Antibody variants against the SWIRM domain of human MYSM1

The target is the SWIRM domain of the human deubiquitinase MYSM1: LKPPEQEIEIDRNIIQEEEKQAIPEFFEGRQAKTPERYLKIRNYILDQWEICKPKYLNKTSVRPGLKNCGDVNCIGRIHTYLELIGAINFGCEQAVYNR

The starting antibody Fv, numbered sequentially along each chain (H: heavy, L: light, target residues unprefixed): VH: QITLKESGPTLVKPTQTLTLTCTFSGFSIADEPAEVSWIRQPPGKALEWLALIGGNGGEKNNPSLKSRLTVTKDTSKNQVVLTMTNMDPVDTATYYCARVQSIYSFDYWGQGTLVTVSS VL: DIQMTQSPSSLSTSVGDRVTITCRASQGIFDSVAWYQQKPGKAPKLLIYEASNLESGVASRFSGSGSGTDFTFTISSLQPEDVATYFCQQAYTPLATFGQGTKLEIK

In silico complex, binder last:
Amino acid sequence: LKPPEQEIEIDRNIIQEEEKQAIPEFFEGRQAKTPERYLKIRNYILDQWEICKPKYLNKTSVRPGLKNCGDVNCIGRIHTYLELIGAINFGCEQAVYNR
Amino acid sequence: QITLKESGPTLVKPTQTLTLTCTFSGFSIADEPAEVSWIRQPPGKALEWLALIGGNGGEKNNPSLKSRLTVTKDTSKNQVVLTMTNMDPVDTATYYCARVQSIYSFDYWGQGTLVTVSS
Amino acid sequence: DIQMTQSPSSLSTSVGDRVTITCRASQGIFDSVAWYQQKPGKAPKLLIYEASNLESGVASRFSGSGSGTDFTFTISSLQPEDVATYFCQQAYTPLATFGQGTKLEIK
């Protein structure tokens, strides 16, 4: 895995096609997994990174605030994706691409 | 059963620093690192969000309060602490701590503590 | 900051009546609204989250609707124990902002 070259900033109001391809379950017409739900989870994780950076934002720190938003595995997949692309945890040694 | 309880002085003089403690029962903030906010309500007025401490320990403050606020977490005591400097009579309010549940909704609130700022 | 403008500021009606309270956000916030009940001397109690979801243990006569900027809170049949102040909150950003409240009384 290659670390991202720069920290990226995501527009809170936009879901890019790359996001839909990476986390497709929210874009397949399921009742409990909607694009709006994805947006809320993503934006919450992004907000938590802005609050705690440069300290590593781990998955367990975001889960309590997402208690009613889906299963822990899908929250974890979104967290991992955001980390891989450099939207969160940029520059942290604990990042998945440094292991 | 999850509960939150605010404690601290009920009377503060102008210019003094207020320190309030939120103590948690029924869950451990070390094991379940939840986001916690401080919110105040002046008598007869609307609620005003003051500050939060994230599950990862970072904080964010209401910018209208010009960095008067500090929030810290003491996981060994299961507590979150608010410090507010340079108190003024307009800061007279009931102060609450509250836990975030579903994306910035507050599912558990403490009982609140009235803090009066007067000479 | 996202401002929440709530209407009416007070309301007096009879037991059994339908109560409607509205809240407008200063920008689009999707369904990111919570509604609270606050009785005198008590902490707020969460009733509705994400505009329309009833919090566990909350009576079914309470409901919410809306999206974007315009939101409605409804009590289908007012009960004596519902006398309280009700307020909305934007839950779209970490900087929570609250409506000024609606004081509900029984005639």

All structures and effects on binding described here are computed predictions, not laboratory measurements.

1. H:N56 rests against C52 and S61 and has a backbone hydrogen bond to K55, while L:D31 forms a salt bridge with K40 near the like-charged E36. Would H:N56A with L:D31Y be worth keeping? Not especially; predicted binding barely changes, and the start remains the baseline. Alanine keeps the C52 contact and the backbone bond. Tyrosine lies against E36, so relief from repulsion may offset the lost salt bridge.

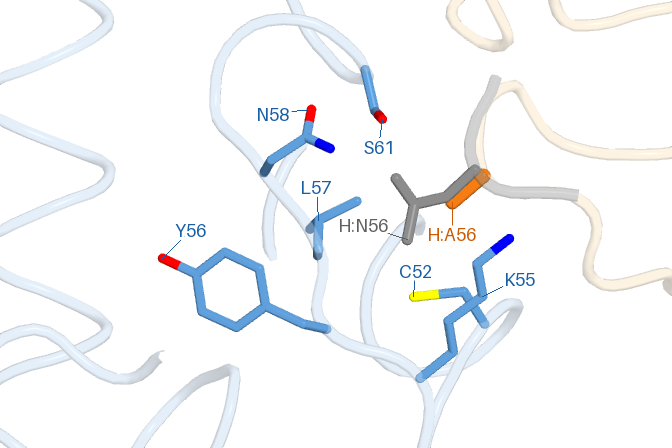
H:N56A beside C52, K55 and S61, with the old side chain gray, the new one orange and target residues blue. These views use one predicted model apiece and draw its polar contacts as dashes; the text goes by what most predictions agree on, which may be fewer bonds.

2. H:P33 only grazes P64, and H:G58 grazes I51 and C52. Do H:P33L and H:G58M damage the interface? Yes, predicted binding suffers badly. Leucine meets S61 and P64, and methionine meets I51 and C52, but H:N56 loses its backbone bond to K55. Proline and glycine both influence loop shape, so replacing them may cost more than the added contact returns.

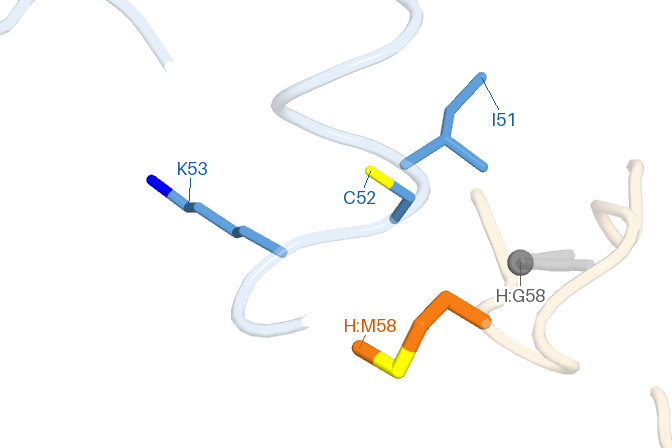
H:G58M beside I51, C52 and K53.

3. H:R99 has no steady target contact, and L:D31 pairs with K40. Is binding tighter, looser or the same with H:R99Q and L:D31Y? Probably looser, by the prediction. Glutamine makes no steady contact either, and tyrosine again trades K40 for E36. Since design 1 tolerates that tyrosine, suspicion falls on H:R99Q, perhaps through lost support for its loop, though neither edit is tested alone.

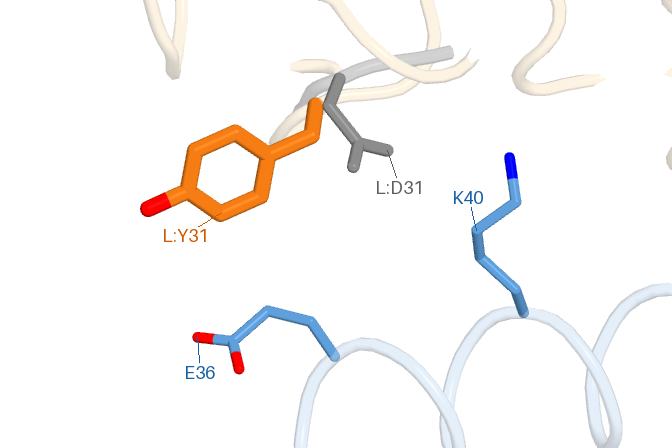
L:D31Y beside E36 and K40.

4. H:N56 contacts C52, K55 and S61, and H:K60 leans on I51. Which way do H:N56Y and H:K60Y shift affinity? Downward; predicted affinity drops. H:Y56 lies against T60 and S61, without the C52 contact or the K55 bond. H:Y60 still reaches I51, but H:L52 no longer does. The rings may be too bulky for this loop to seat as before.

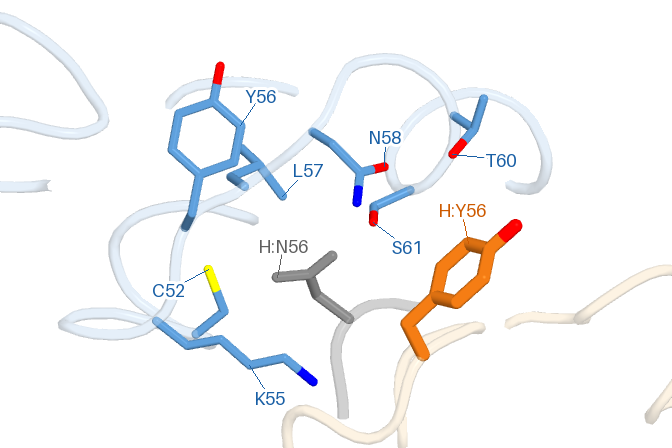
H:N56Y among C52, K55, T60 and S61.

5. H:K60 sits against I51, and L:Y92 hydrogen-bonds to N13 and, through its backbone, to R12. Do H:K60E and L:Y92R compromise binding? Yes, predicted binding is severely compromised. The antibody cannot be placed reliably on the target, so contacts cannot explain the result. Reversing the charge near I51 or adding a positive charge near R12 could each contribute.

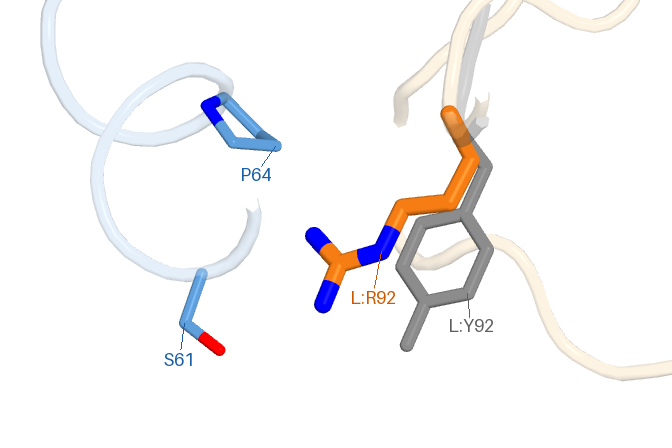
L:Y92R with S61 and P64, the old binder overlaid on the new pose.

6. H:Q101 skims the stretch from P64 to K67, and L:S32 just reaches K40. Would H:Q101G with L:S32N be worth adopting? Not especially; modelled binding stays about level. Asparagine hydrogen-bonds to K40 and H:D107 gains a salt bridge with K67, but L:E50 loses its bridge to K40 and H:N56 its bond to K55. The gains and losses plausibly cancel.

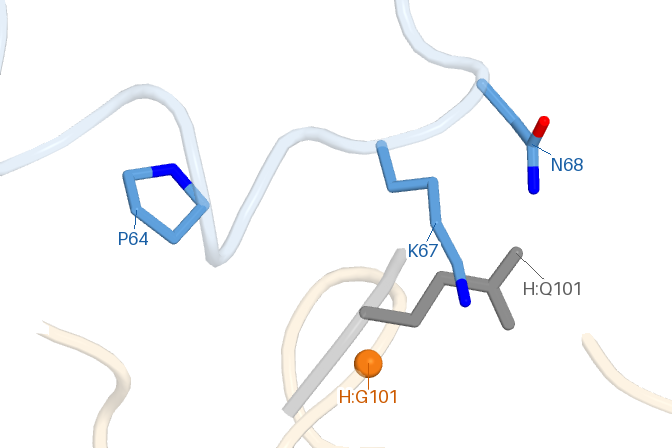
H:Q101G near P64, K67 and N68.

7. H:I103 nestles among K40, Y44, L66 and C69, its backbone bonded to that of G65, while L:N53 has no steady contact. What is the verdict on H:I103F with L:N53R: tighter, looser or the same? Tighter in the prediction, and both edits enter the baseline. Phenylalanine keeps those contacts and adds I41, suggesting that its ring fills a largely hydrophobic pocket more fully. Elsewhere, H:Y104 gains a hydrogen bond to Q48, and L:Y92 switches from N13 to N43. The arginine sits near the like-charged R37, which offers no obvious benefit, although this design cannot separate the edits.

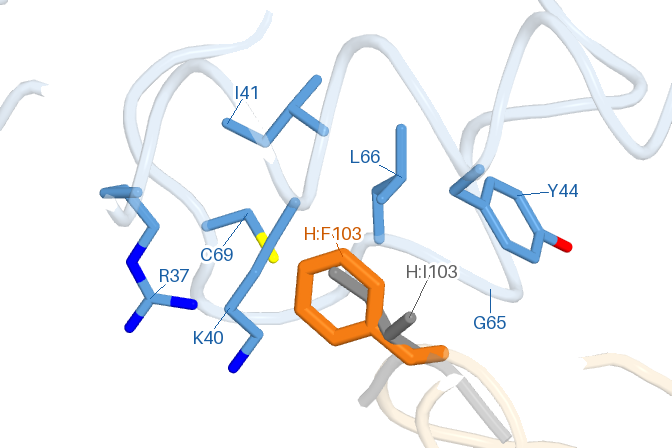
H:I103F among K40, I41, Y44, G65, L66 and C69.

8. H:G54 has no steady contact, and H:Q101 now rests on K67. In which direction do H:G54V and H:Q101G move affinity? Neither; computed affinity is about unchanged, and the baseline stays. Valine reaches I51, while glycine largely gives up K67, which pairs with H:D107 instead. A small hydrophobic gain may balance a small loss of packing.

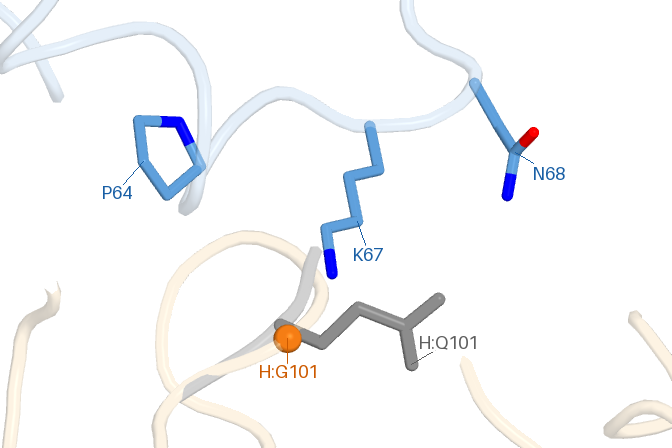
H:Q101G beside P64, K67 and N68.

9. H:V100 makes no steady contact, whereas H:Y104 lies against Y44 and D47 and hydrogen-bonds to D47 and Q48. Do H:V100Y and H:Y104I compromise binding? Yes, predicted binding weakens. The pose shifts, H:I104 merely brushes N68, and H:Y100 finds no lasting partner. Losing the ring and hydroxyl of H:Y104 is a likely cause, though added bulk at H:100 could also distort the loop.

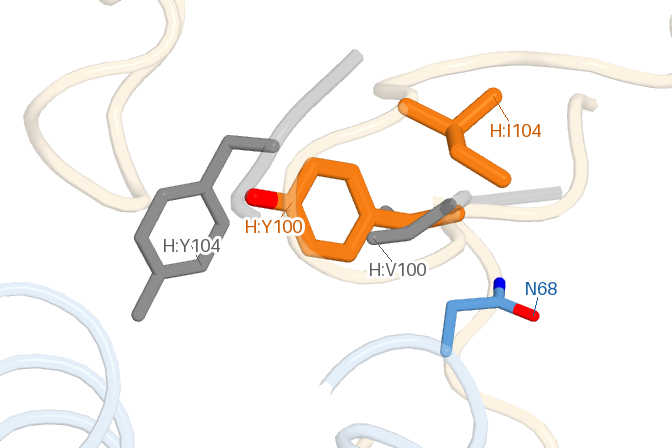
H:Y104I and H:V100Y with N68, the old binder overlaid on the new pose.

10. H:G54 lacks a steady contact, and H:E59 only grazes I51. Would H:G54V with H:E59K be worth keeping? Yes, predicted binding improves slightly, and both join the baseline. H:K59 forms a backbone-to-backbone hydrogen bond with I51, while valine lightly touches Q48 and I51. The new bond does not use the lysine's charge, so the benefit may come from how the loop settles.

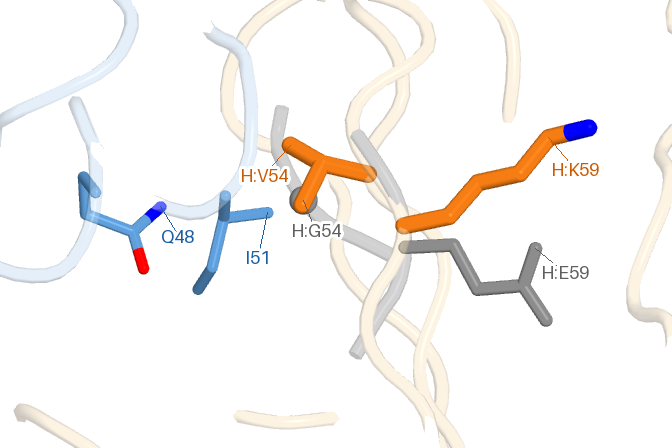
H:E59K and H:G54V beside Q48 and I51.

11. H:F103 presses on K40, I41 and Y44, and L:S32 brushes K40. Do H:F103L and L:S32Q damage the interface? Yes, modelled binding suffers slightly. Leucine keeps Y44 and has a backbone bond to G65, but loses K40 and I41. Glutamine rests on K40, and the bridge from L:E50 to R37 disappears. A less completely filled pocket is one plausible reason.

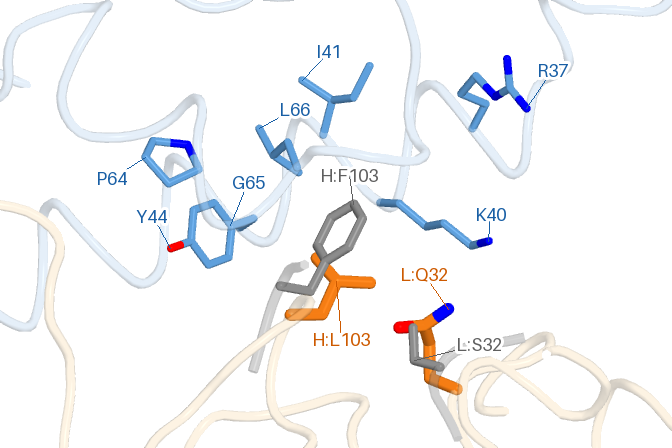
H:F103L and L:S32Q among R37, K40, I41, Y44 and G65.

12. H:E32 hydrogen-bonds to S61, and H:F103 contacts K40, I41 and Y44. Do H:E32T and H:F103V leave binding tighter, looser or the same? Slightly looser, as computed. Threonine only skims P64. Valine contacts K40, Y44 and the G65 backbone but misses I41, and H:K59 loses its bond to I51. Either shorter side chain may lack the reach its site needs.

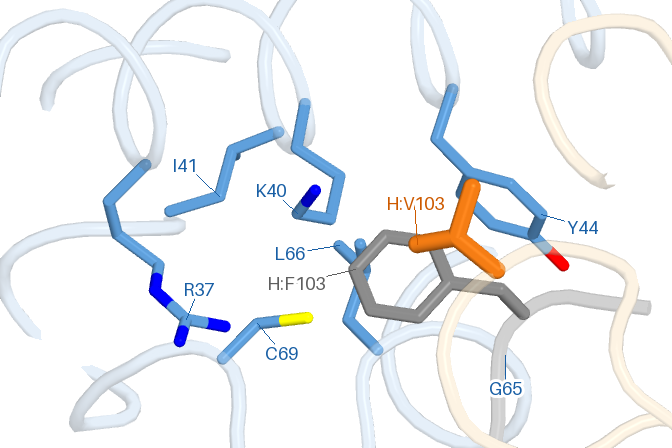
H:F103V among K40, I41, Y44 and G65.

13. H:V54 lightly touches Q48 and I51, as L:S32 does K40. Which way do H:V54T and L:S32D push affinity? Downward; affinity is predicted to fall. Threonine settles against I51 and aspartate forms a salt bridge with K40, so the new contacts do not explain the drop. Partly burying polar groups, or adding an acid next to L:D31, may carry a cost.

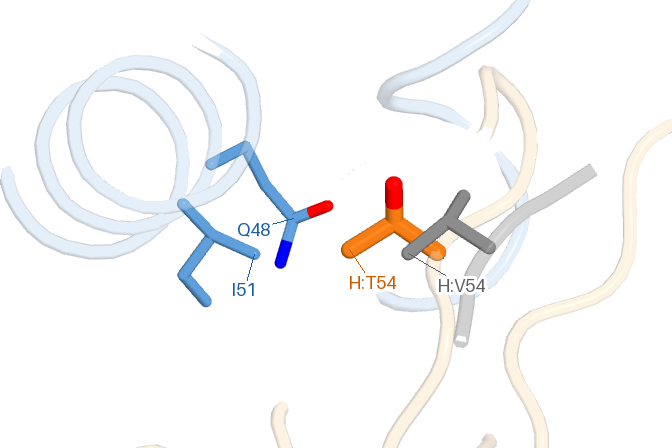
H:V54T beside Q48 and I51.

14. H:P33 now rests on S61. Would H:P33G alone be worth adopting? Yes, predicted binding improves slightly, and the edit joins the baseline. Glycine scarcely reaches S61 and P64, but neighboring H:E32 gains a hydrogen bond to N58. A freer backbone may let that glutamate find a better position.

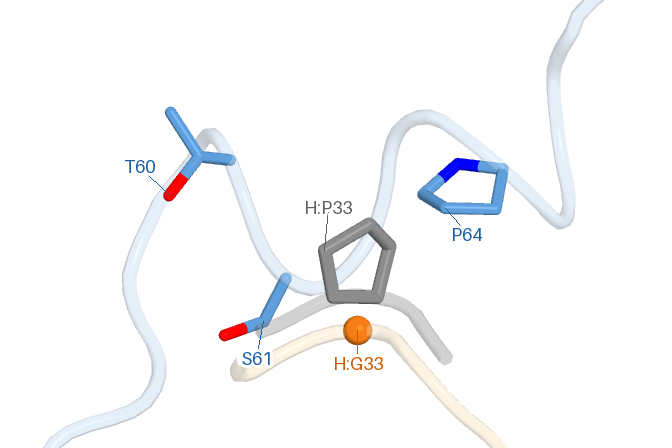
H:P33G near T60, S61 and P64.

15. L:F30 lies across E36, L39 and K40. Does L:F30L harm the interface? No, predicted binding holds, though without a gain the baseline keeps phenylalanine. Leucine covers the same residues, which suggests that this stretch of helix does not need an aromatic partner.

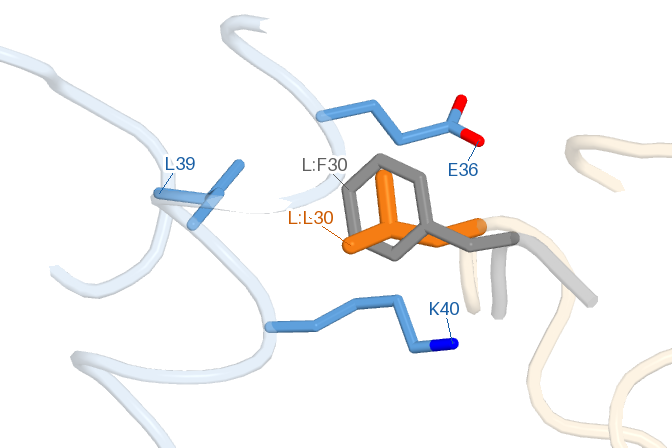
L:F30L against E36, L39 and K40.

16. L:R53 rests on N68, close to the like-charged R37. Is binding tighter, looser or the same with the reversion L:R53N? About the same in the prediction, so arginine stays. Asparagine hardly reaches N68, and R37 forms a salt bridge with L:D31. Because the arginine appears dispensable, H:I103F is the likely source of the gain in design 7.

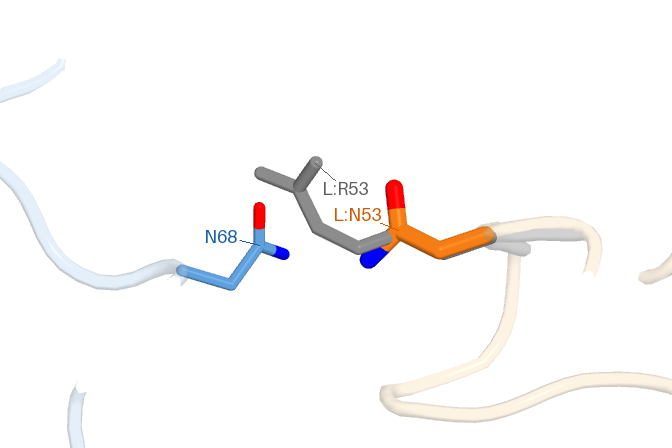
L:R53N beside N68.

17. H:S102 skims P64, G65 and N68, while L:F30 covers E36, L39 and K40. Where do H:S102Y and L:F30L take affinity? Neither up nor down to any clear degree, as modelled, and neither edit is kept. Leucine again preserves its site's contacts. Tyrosine bonds to G65 backbone to backbone, which needs no ring, so its extra bulk seems to add little.

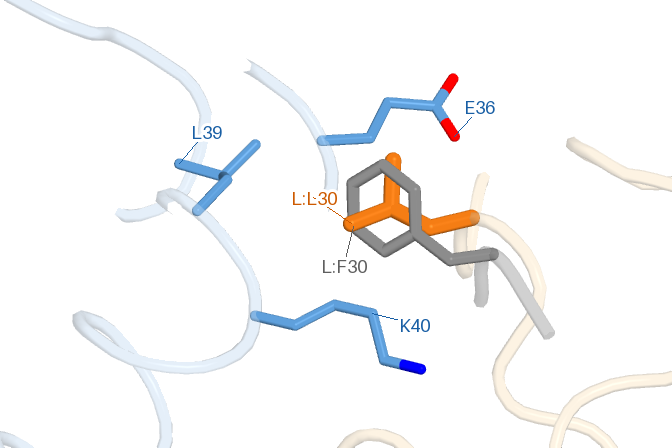
L:F30L beside E36, L39 and K40.

18. L:F30 contacts E36, L39 and K40, and L:Y92 hydrogen-bonds to N43. Do L:F30N and L:Y92L compromise binding? No, predicted binding is intact, and the baseline is unchanged. Both new side chains lean on K40, which also gains a hydrogen bond from L:S32. These contacts may make up for those lost, or the original rings may contribute little.

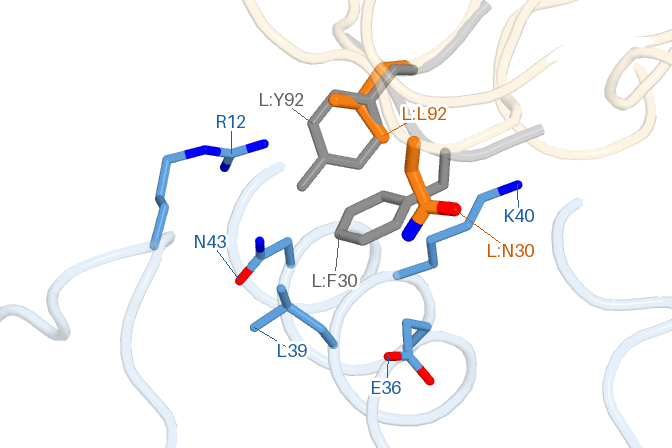
L:Y92L and L:F30N among R12, E36, L39, K40 and N43.

19. H:E32 hydrogen-bonds to N58 and S61, while H:F103 sits among K40, Y44, L66 and C69 with its backbone bonded to G65. Does the prediction favor adopting H:E32K with H:F103Y? No, modelled binding declines slightly. Lysine touches S61 but loses the hydrogen bonds, and tyrosine retains the phenylalanine's contacts. The cost could lie in the lost bonds or in placing a hydroxyl in a hydrophobic pocket.

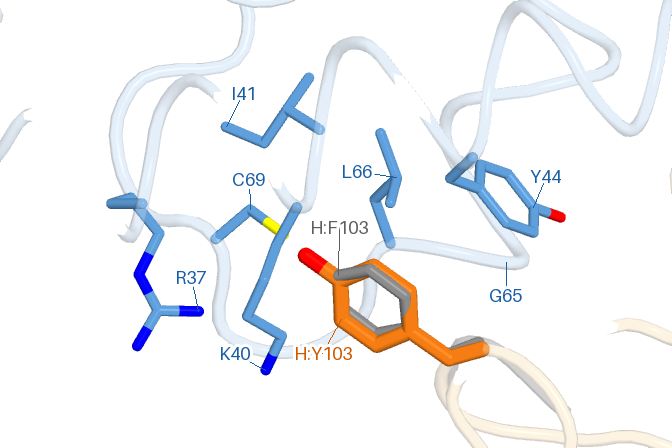
H:F103Y among K40, Y44, G65, L66 and C69.

The best overall is design 14, which carries H:P33G, H:G54V, H:E59K, H:I103F and L:N53R and is predicted to bind far better than the start.

Its sequence is: VH: QITLKESGPTLVKPTQTLTLTCTFSGFSIADEGAEVSWIRQPPGKALEWLALIVGNGGKKNNPSLKSRLTVTKDTSKNQVVLTMTNMDPVDTATYYCARVQSFYSFDYWGQGTLVTVSS VL: DIQMTQSPSSLSTSVGDRVTITCRASQGIFDSVAWYQQKPGKAPKLLIYEASRLESGVASRFSGSGSGTDFTFTISSLQPEDVATYFCQQAYTPLATFGQGTKLEIK

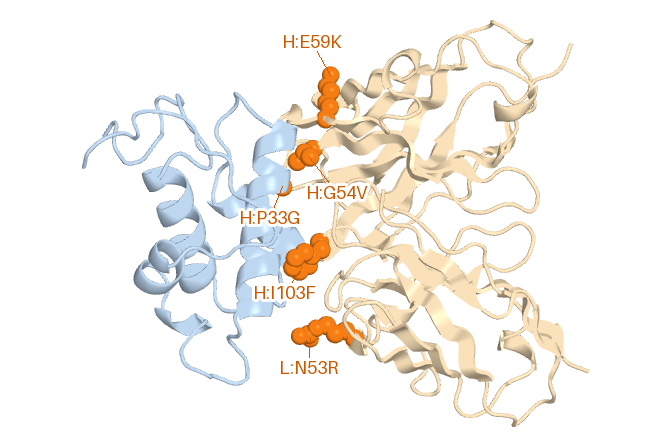
The whole final complex, with the target pale blue, the binder pale orange and side chains that differ from the start as orange spheres.

What does this target want from a binder? The predictions favor a large nonpolar ring at H:103, set among K40, Y44, L66 and C69 with its backbone bonded to G65. Designs with leucine, valine or tyrosine there fare slightly worse, each alongside another edit. Next to it they favor tyrosine at H:104, whose ring meets Y44 and which hydrogen-bonds to Q48, as H:E35 does.

Around I51, they favor a closely seated loop, with packing from H:L52 and H:K60, valine at H:54 and a backbone bond from H:K59. Near N58 and S61, they favor a hydrogen-bonding glutamate at H:32 followed by glycine at H:33. The light chain supplies a salt bridge from L:D31 to K40 and tolerates some variety at L:30, L:53 and L:92.

The predictions argue against bulky replacements across H:56 to H:60, against the pairs H:K60E with L:Y92R, H:V100Y with H:Y104I and H:V54T with L:S32D, and tentatively against replacing H:R99. An added contact, even a salt bridge, does not ensure better predicted binding, so each edit is best judged together with what its neighbors gain or lose.